The starting design was an 89-residue helical minibinder aimed at 2-amino-4-hydroxy-6-hydroxymethyldihydropteridine pyrophosphokinase, a folate-pathway enzyme from Bacteroidales.

Target sequence: MIPEPQPVRVYLILGSNMGNRRRNLSTAVSLLVTQLAPWLFSDVRESEVLETEPWGMAPGSEPFLNQAISFETTVPPEPLLEVCKWVEQKLGRIAHEPEYDSEGRRIYRPRTIDIDIVLYGDRHVDTPALKIPHPQIEERDYAKRLLKQILY

Starting design: NDEEEIKKYLKELSIIEILLKELLKNPFLSKRNKNQIKRLLKYIKRLKEDVENDPGSDDIEIAKDIVKMAVKELRIFVAEVIKAIKAAQ

Predicted complex (target, then binder):
């Protein structure tokens, strides 16, 4: 990994709808901090935890608890994505192909933790693996609400 | 067993906390490393609490892997800080 020459403020949204959801969020943030420690240049800002309905999920899915965090880092977008995926794997995320119902809507499975990179400074990233700004920020009122709490 | 391994790694995290607190007293510690250590101490404490309060055996393999990897990464961090202190002397 080649670090960025200057720290960039990044914003993540974490979600959990399986197990002890609040502890999953807390542990995920702690893991991110321990993994990113050499490349953190600010305190981590944490939003409130917000519960949302499991729209588009399999029947019987529990509501999500969601939290936004922000911090400054020199870790580039793609290596940062790999750290996020690593935390998801360690907390028991089941890797699945995207699934769709008969009307073409995405089906979301229960997750111990889901971590999205939503903003990376002013950058736009558009690769098969990573889209920043995250395409669903504008469509999710809860995401806007959480991000507003931790804007720098 | 996994419970004994978790207790072992939690003790290792406690040793790392002691080392980090001692490093904060070092006059050659950079301001950047000082801030990093203060942040880490907050989140190490939080991680230990999350793992110690795990009520179920179903999460025990996950808890073990979490603390094991945290110990591994934090040992690397401590080693790098010690190198930086020696270079500053």
């Amino acid at each position: 990994m080649i670090p960025e020459p200057q720290p960039v403020r990044v914003y993540l949204i974490l979600g959990s709808n399986m197990g002890n959801r609040r502890r999953n969020l807390s542990t995920a943030v702690s893991l991110l901090v321990t993994q990113l420690a050499p490349w953190l240049f600010s305190d981590v800002r944490e939003s409130e935890v917000l519960e949302t309905e499991p729209w588009g999920m399999a029947p019987g899915s529990e509501p999500f608890l969601n939290q936004a965090i922000s911090f400054e880092t020199t870790v580039p977008p793609e290596p940062l994505l790999e750290v996020c995926k690593w935390v998801e794997q360690k907390l028991g995320r089941i890797a699945h192909e995207p699934e769709y119902d008969s009307e073409g809507r995405r089906i979301y499975r229960p997750r111990t933790i889901d971590i999205d990179i939503v903003l990376y400074g002013d950058r736009h990233v558009d690769t098969p693996a990573l889209k920043i700004p995250h395409p669903q920020i504008e469509e999710r009122d809860y995401a806007k609400r959480l991000l507003k709490q931790i804007l720098y | 067993n996994d419970e004994e391994e978790i207790k072992k790694y939690l003790k290792e995290l406690s040793i790392i906390e002691i080392l980090l607190k001692e490093l904060l007293k070092n006059p050659f510690l950079s301001k950047r490393n000082k801030n990093q250590i203060k942040r880490l101490l907050k989140y190490i404490k939080r991680l230990k609490e999350d793992v110690e309060n795990d009520p179920g055996s179903d999460d025990i393999e996950i808890a073990k892997d979490i603390v094991k990897m945290a110990v591994k990464e934090l040992r690397i961090f401590v080693a790098e800080v010690i190198k930086a202190i020696k270079a500053a002397q």

The binder's second helix lay along the target's R23–A37 helix and reached the loop that follows it. Its third helix rested on the target's T27, L31, Q35, W86 and L91. All structures and rankings here come from computation, and no affinity was measured. Each design was compared with the parent sequence, meaning the best one found up to that point.

The first design combined D50Y and D54A. D50 had hydrogen-bonded to the target's S26 and T27 and sat against its R23, with which D54 formed a salt bridge. The predicted effect was strongly negative, and no reliable binding pose emerged. Removing both carboxylates probably left this polar, positively charged patch without suitable partners.

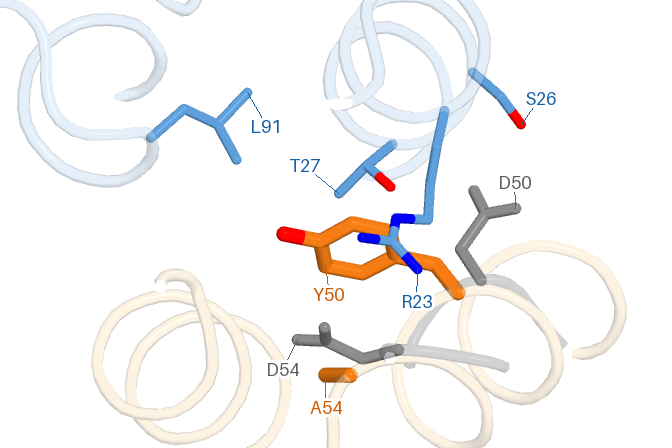
D50Y and D54A are overlaid on the parent's pose near target R23, S26 and T27, with old side chains gray, new ones orange and target residues blue. Throughout, dashed lines are the polar contacts of just the one model drawn; the description keeps to bonds found in a majority of the models.

Next came R32K and L40W. The binder's R32 had touched target F41 and hydrogen-bonded to the backbone of P38, while the binder's L40 lay against target T34 and A37. This design ranked far worse and could not be placed with confidence. Tryptophan may have been too bulky, and lysine may have been a poor substitute for arginine's hydrogen bonding.

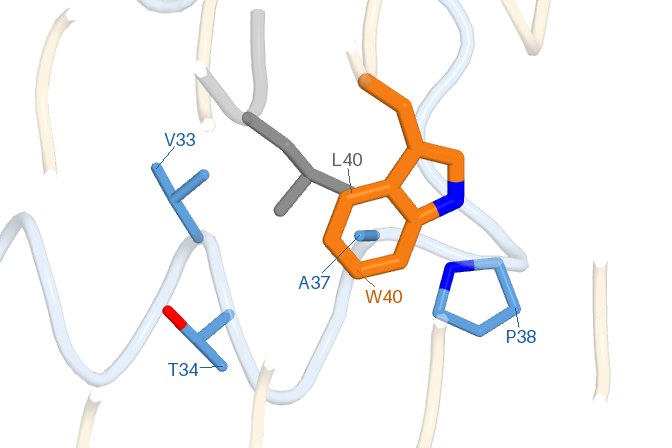
L40W is shown with target V33, T34, A37 and P38.

L40M changed the same leucine, this time alongside R46Q. The binder's R46 had hydrogen-bonded to target S26 and formed a salt bridge with target E46. The pair ranked far worse, again without a dependable pose. Glutamine cannot form that salt bridge, though flexible methionine may also have fitted less well than leucine.

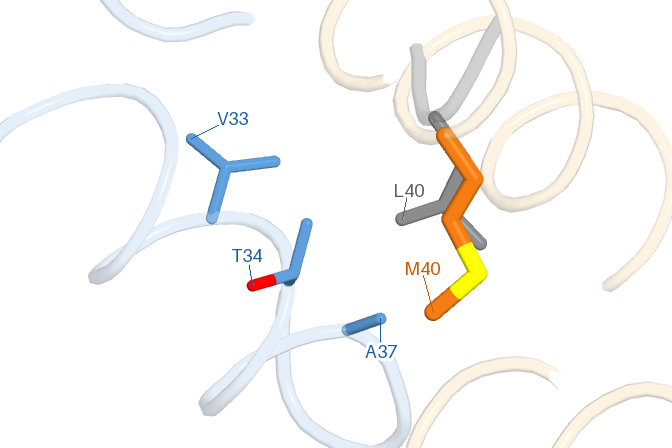
L40M is overlaid on the parent's pose beside target V33, T34 and A37.

On the third helix, I66L and M69L replaced an isoleucine touching target T27, L31 and L91 and a methionine touching target W86. The predicted effect was large and negative. L66 exchanged target T27 for K90, while L69 still reached W86. Side-chain shape may have mattered, but such modest contact changes did not explain the size of the drop.

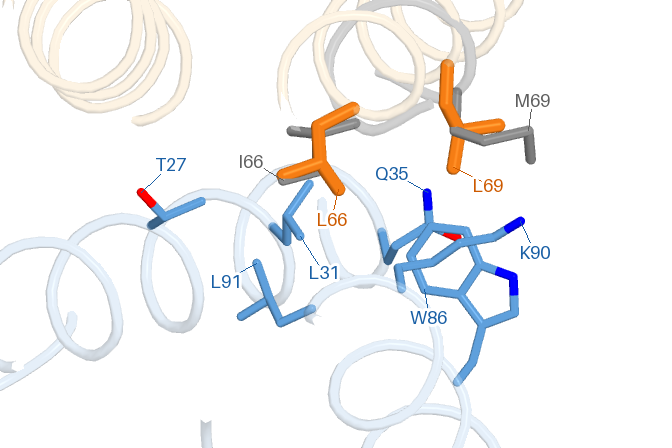
I66L and M69L are shown among target T27, L31, W86, K90 and L91.

R39I and V51A followed. The binder's R39 had formed a salt bridge with target D43 and hydrogen bonds to the backbone of target L40 and S42, whereas V51 had no lasting contact. This design ranked better and became the parent sequence. I39 simply rested against target D43. The binder's Y43 gained contact with target V44, and its D54 no longer packed against R23. The arginine's polar bonds were evidently dispensable, although either mutation could have supplied the gain.

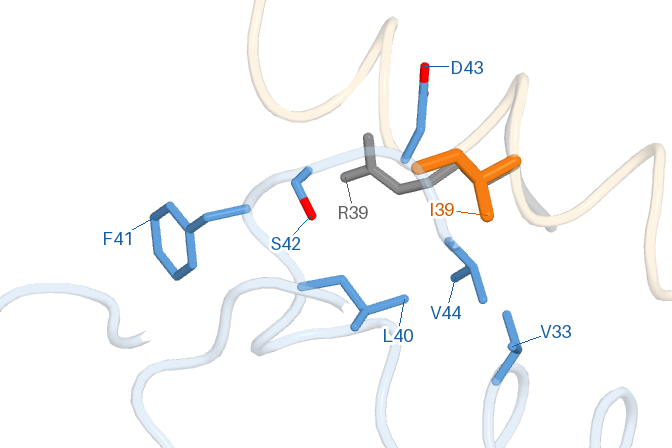
R39I is shown near target L40, S42, D43 and V44.

The new parent received Y43D and L74I. Y43 had spread across target V29, S30, V33, V44 and E46, hydrogen-bonding to that glutamate, and L74 had touched target T34. The result ranked far worse. The aspartate hydrogen-bonded to target S30 and T34 but lost V29, V44 and E46, while I74 lost steady contact. A small charged group probably could not replace the ring's broad coverage.

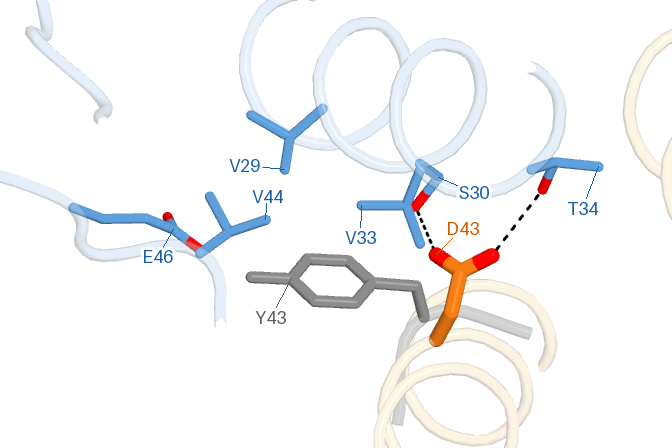
Y43D is shown with target V29, S30, V33, T34, V44 and E46.

L40F changed the binder leucine beside target T34 and A37, and D58S changed a residue with no regular target contact. Together they had a strongly negative predicted effect. F40 kept the leucine's partners and S58 gained none, but the binder's I66 lost target L91. The larger ring may have disturbed how the helices sat, though a contribution from D58S could not be excluded.

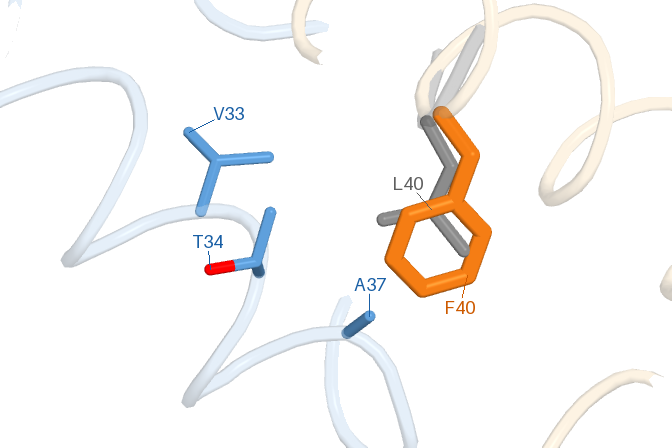
L40F is shown beside target V33, T34 and A37.

Q36N shortened a glutamine that hydrogen-bonded to the backbone of target A37, P38 and L40, while Y43K replaced the tyrosine covering target V29, S30 and V33. The design ranked far worse and yielded no trustworthy pose. Like aspartate, lysine lacks a flat aromatic face, which may explain the loss, but the shorter asparagine could also have played a part.

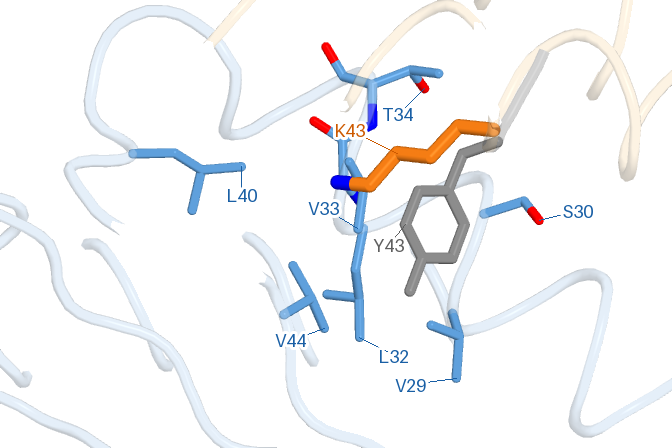
Y43K is overlaid on the parent's pose near target V29, S30, V33 and V44.

Another design paired D50G, at the aspartate facing target R23, S26 and T27, with E61S, at a position without stable target contact. The predicted effect was sharply negative. G50 only grazed R23, and the hydrogen bonds from this position were gone. Glycine also tends to destabilize helices, so it plausibly cost both interactions and structure.

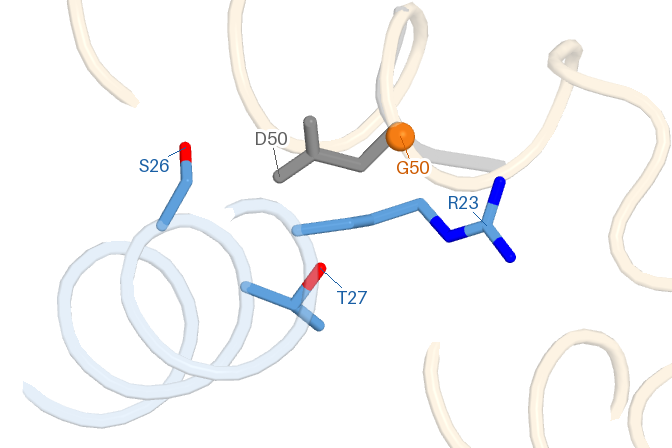
D50G is shown facing target R23, S26 and T27.

R32K was then tried with I39K. R32 had engaged the target's P38 backbone and F41, and I39 had rested on target D43. This combination ranked far worse. K39 restored the salt bridge to target D43 and touched target L40 and S42, while K32 kept F41 but lost the backbone hydrogen bond. That bond may have mattered more than the recovered charge pair.

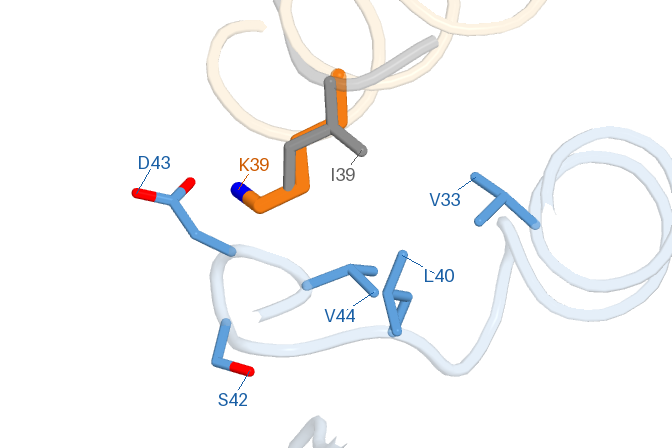
I39K is shown near target L40, S42 and D43.

L40E and R46H altered the leucine against target T34 and A37 and the arginine bonded to target S26, S30 and E46. The predicted effect was heavily negative, with no convincing pose. Glutamate likely put a charge where nonpolar packing was preferred, and histidine, shorter and mostly neutral, probably could not sustain the salt bridge.

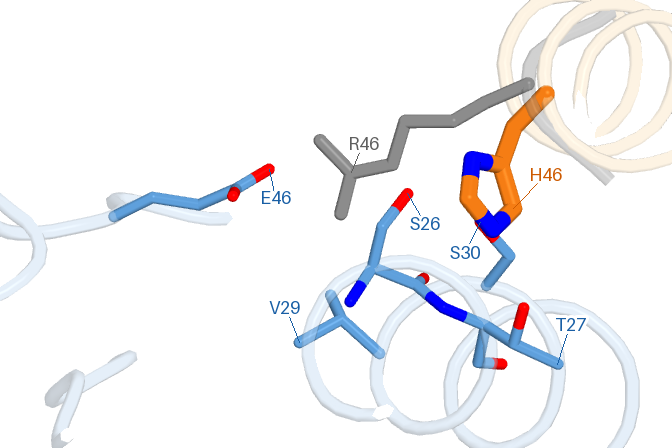
R46H is overlaid on the parent's pose near target S26, S30 and E46.

I62V and L74I changed third-helix residues that touched target L91 and T34, respectively. The design ranked about the same, and the parent sequence was kept. V62 contacted target R93 and I94 instead, and I74 held on to T34. Both positions appeared to tolerate a similar hydrophobic residue, which hinted that Y43D had been the more damaging half of the earlier pair with L74I.

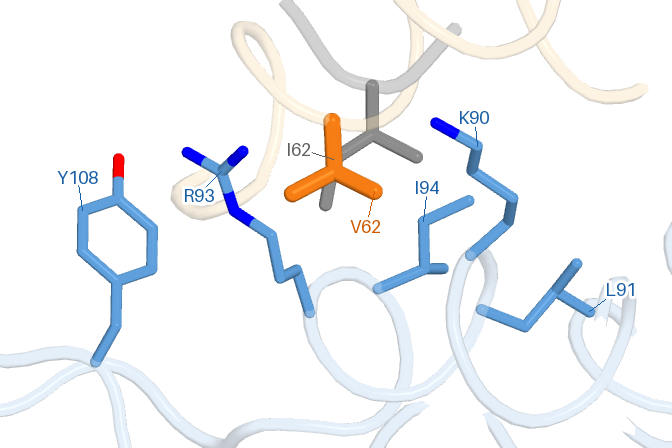
I62V is shown among target K90, L91, R93 and I94.

In K42L with L47I, the binder's lysine had only brushed target E46, and its leucine had rested on target S30. These mutations ranked far worse. L42 had no steady contact and I47 still touched S30, so the contacts offered little explanation. Isoleucine's branch near the backbone may have fitted poorly, or the lost positive charge may have mattered.

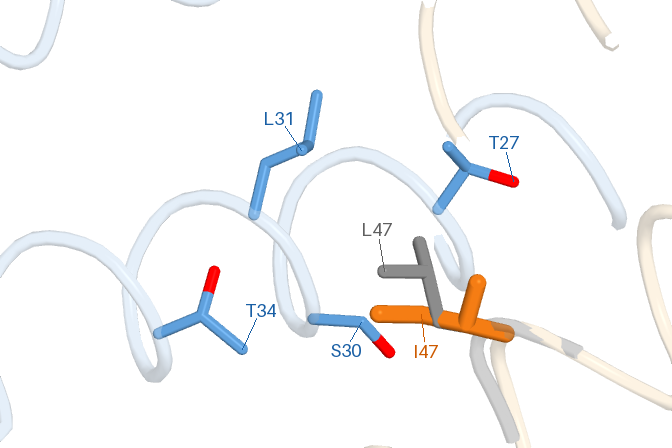
L47I is shown with target T27, S30, L31 and T34.

E61L replaced a glutamate with no consistent target contact, and F77N replaced a phenylalanine that just reached target P38. The predicted effect was positive, and this became the parent sequence. Neither new residue made steady contact. Elsewhere, the binder's N35 hydrogen-bonded to the target's S42 backbone, I39 reached target L40 and L47 reached target L31, while Y43 lost target V44. The benefit may have come indirectly, through a small change in seating.

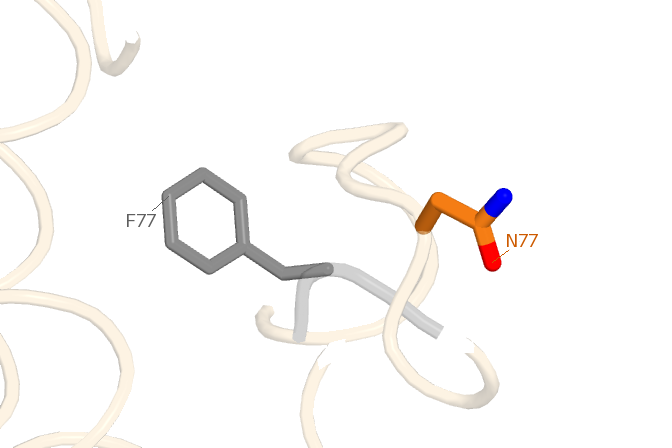
F77N is shown with the earlier binder overlaid on the new pose, and no target residue is near enough to be drawn.

Q36I and M69A were made on that background. Q36 had touched target P38 and hydrogen-bonded to the backbone of A37 and P38, while M69 by then had no stable contact. The design ranked better, and both mutations were carried forward. I36 packed against target A37, A69 met target W86 and K90, and the binder's E73 touched target Q35, although its N35 lost the backbone bond. Compact nonpolar side chains may have let the helices settle closer.

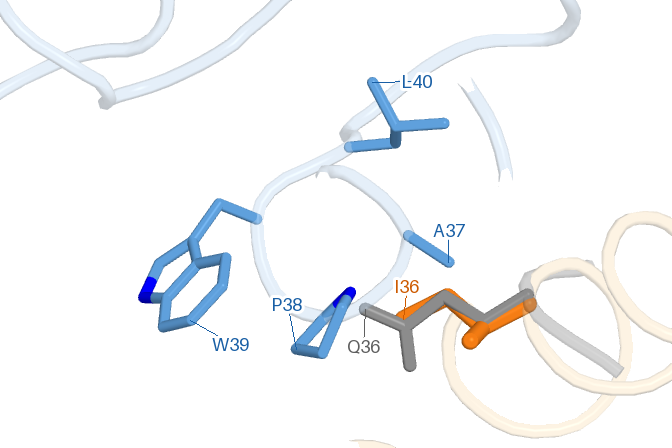
Q36I is shown beside target A37, P38, W39 and L40.

L40V and L47Q replaced the binder leucines that packed against target T34 and A37 and against target S30 and L31, respectively. This design ranked worse, so the parent sequence stayed. V40 scarcely reached A37, and Q47 hydrogen-bonded to S30 but lost L31. The pose shifted, breaking the hydrogen bonds from binder R46 to target S30 and from binder D50 to target T27. The leucines probably helped hold those polar groups in register.

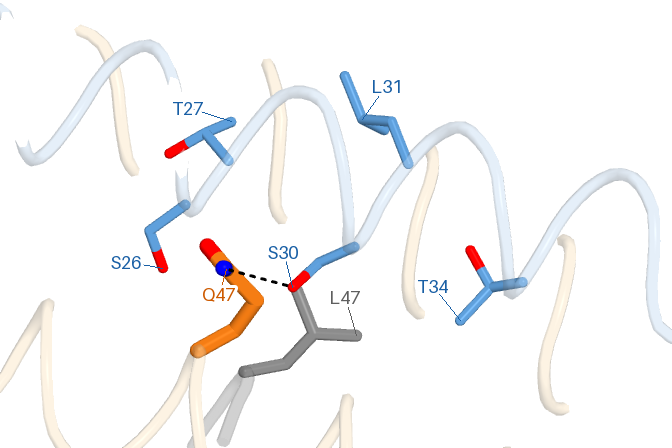
L47Q is shown with target S26, T27, S30, L31 and T34.

The best design overall carried Q36I, R39I, V51A, E61L, M69A and F77N. It ranked far better than the start and had a confidently predicted interface, in which N77 now hydrogen-bonded to the backbone of target T34 and Q35.

Final design: NDEEEIKKYLKELSIIEILLKELLKNPFLSKRNKNIIKILLKYIKRLKEDAENDPGSDDILIAKDIVKAAVKELRINVAEVIKAIKAAQ

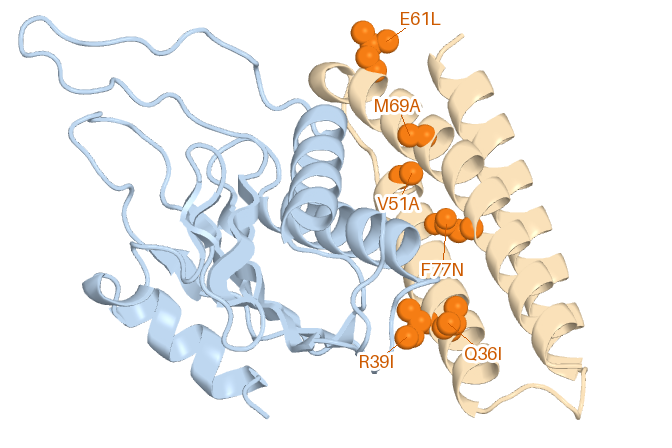
The final complex is shown with the target pale blue, the binder pale orange and the side chains that differ from the start as orange spheres.

Mutations always came in pairs, so preferences at single positions remain inferences. Within that limit, the predictions favor a second helix anchored by aspartate at binder position 50 for target R23, S26 and T27, arginine at 46 for target S26, S30 and E46, and arginine at 32 for the backbone around target P38. Between these, they favor tyrosine at 43 over target S30 and V33, leucine at 47 against target S30 and L31, and leucine at 40 against target T34 and A37. Every design that replaced one of these residues ranked worse, whether the substitute at position 40 was larger, smaller, more flexible or charged.

Around that core, the predictions favor isoleucine at binder positions 36 and 39 and a third helix with isoleucine at 66 and alanine at 69, facing the target's W86, K90 and L91 patch. Positions 62 and 74 appear to accept similar aliphatic residues. The changes to avoid are those that remove the charged anchors or give up well-fitted nonpolar packing for a new hydrogen bond or salt bridge.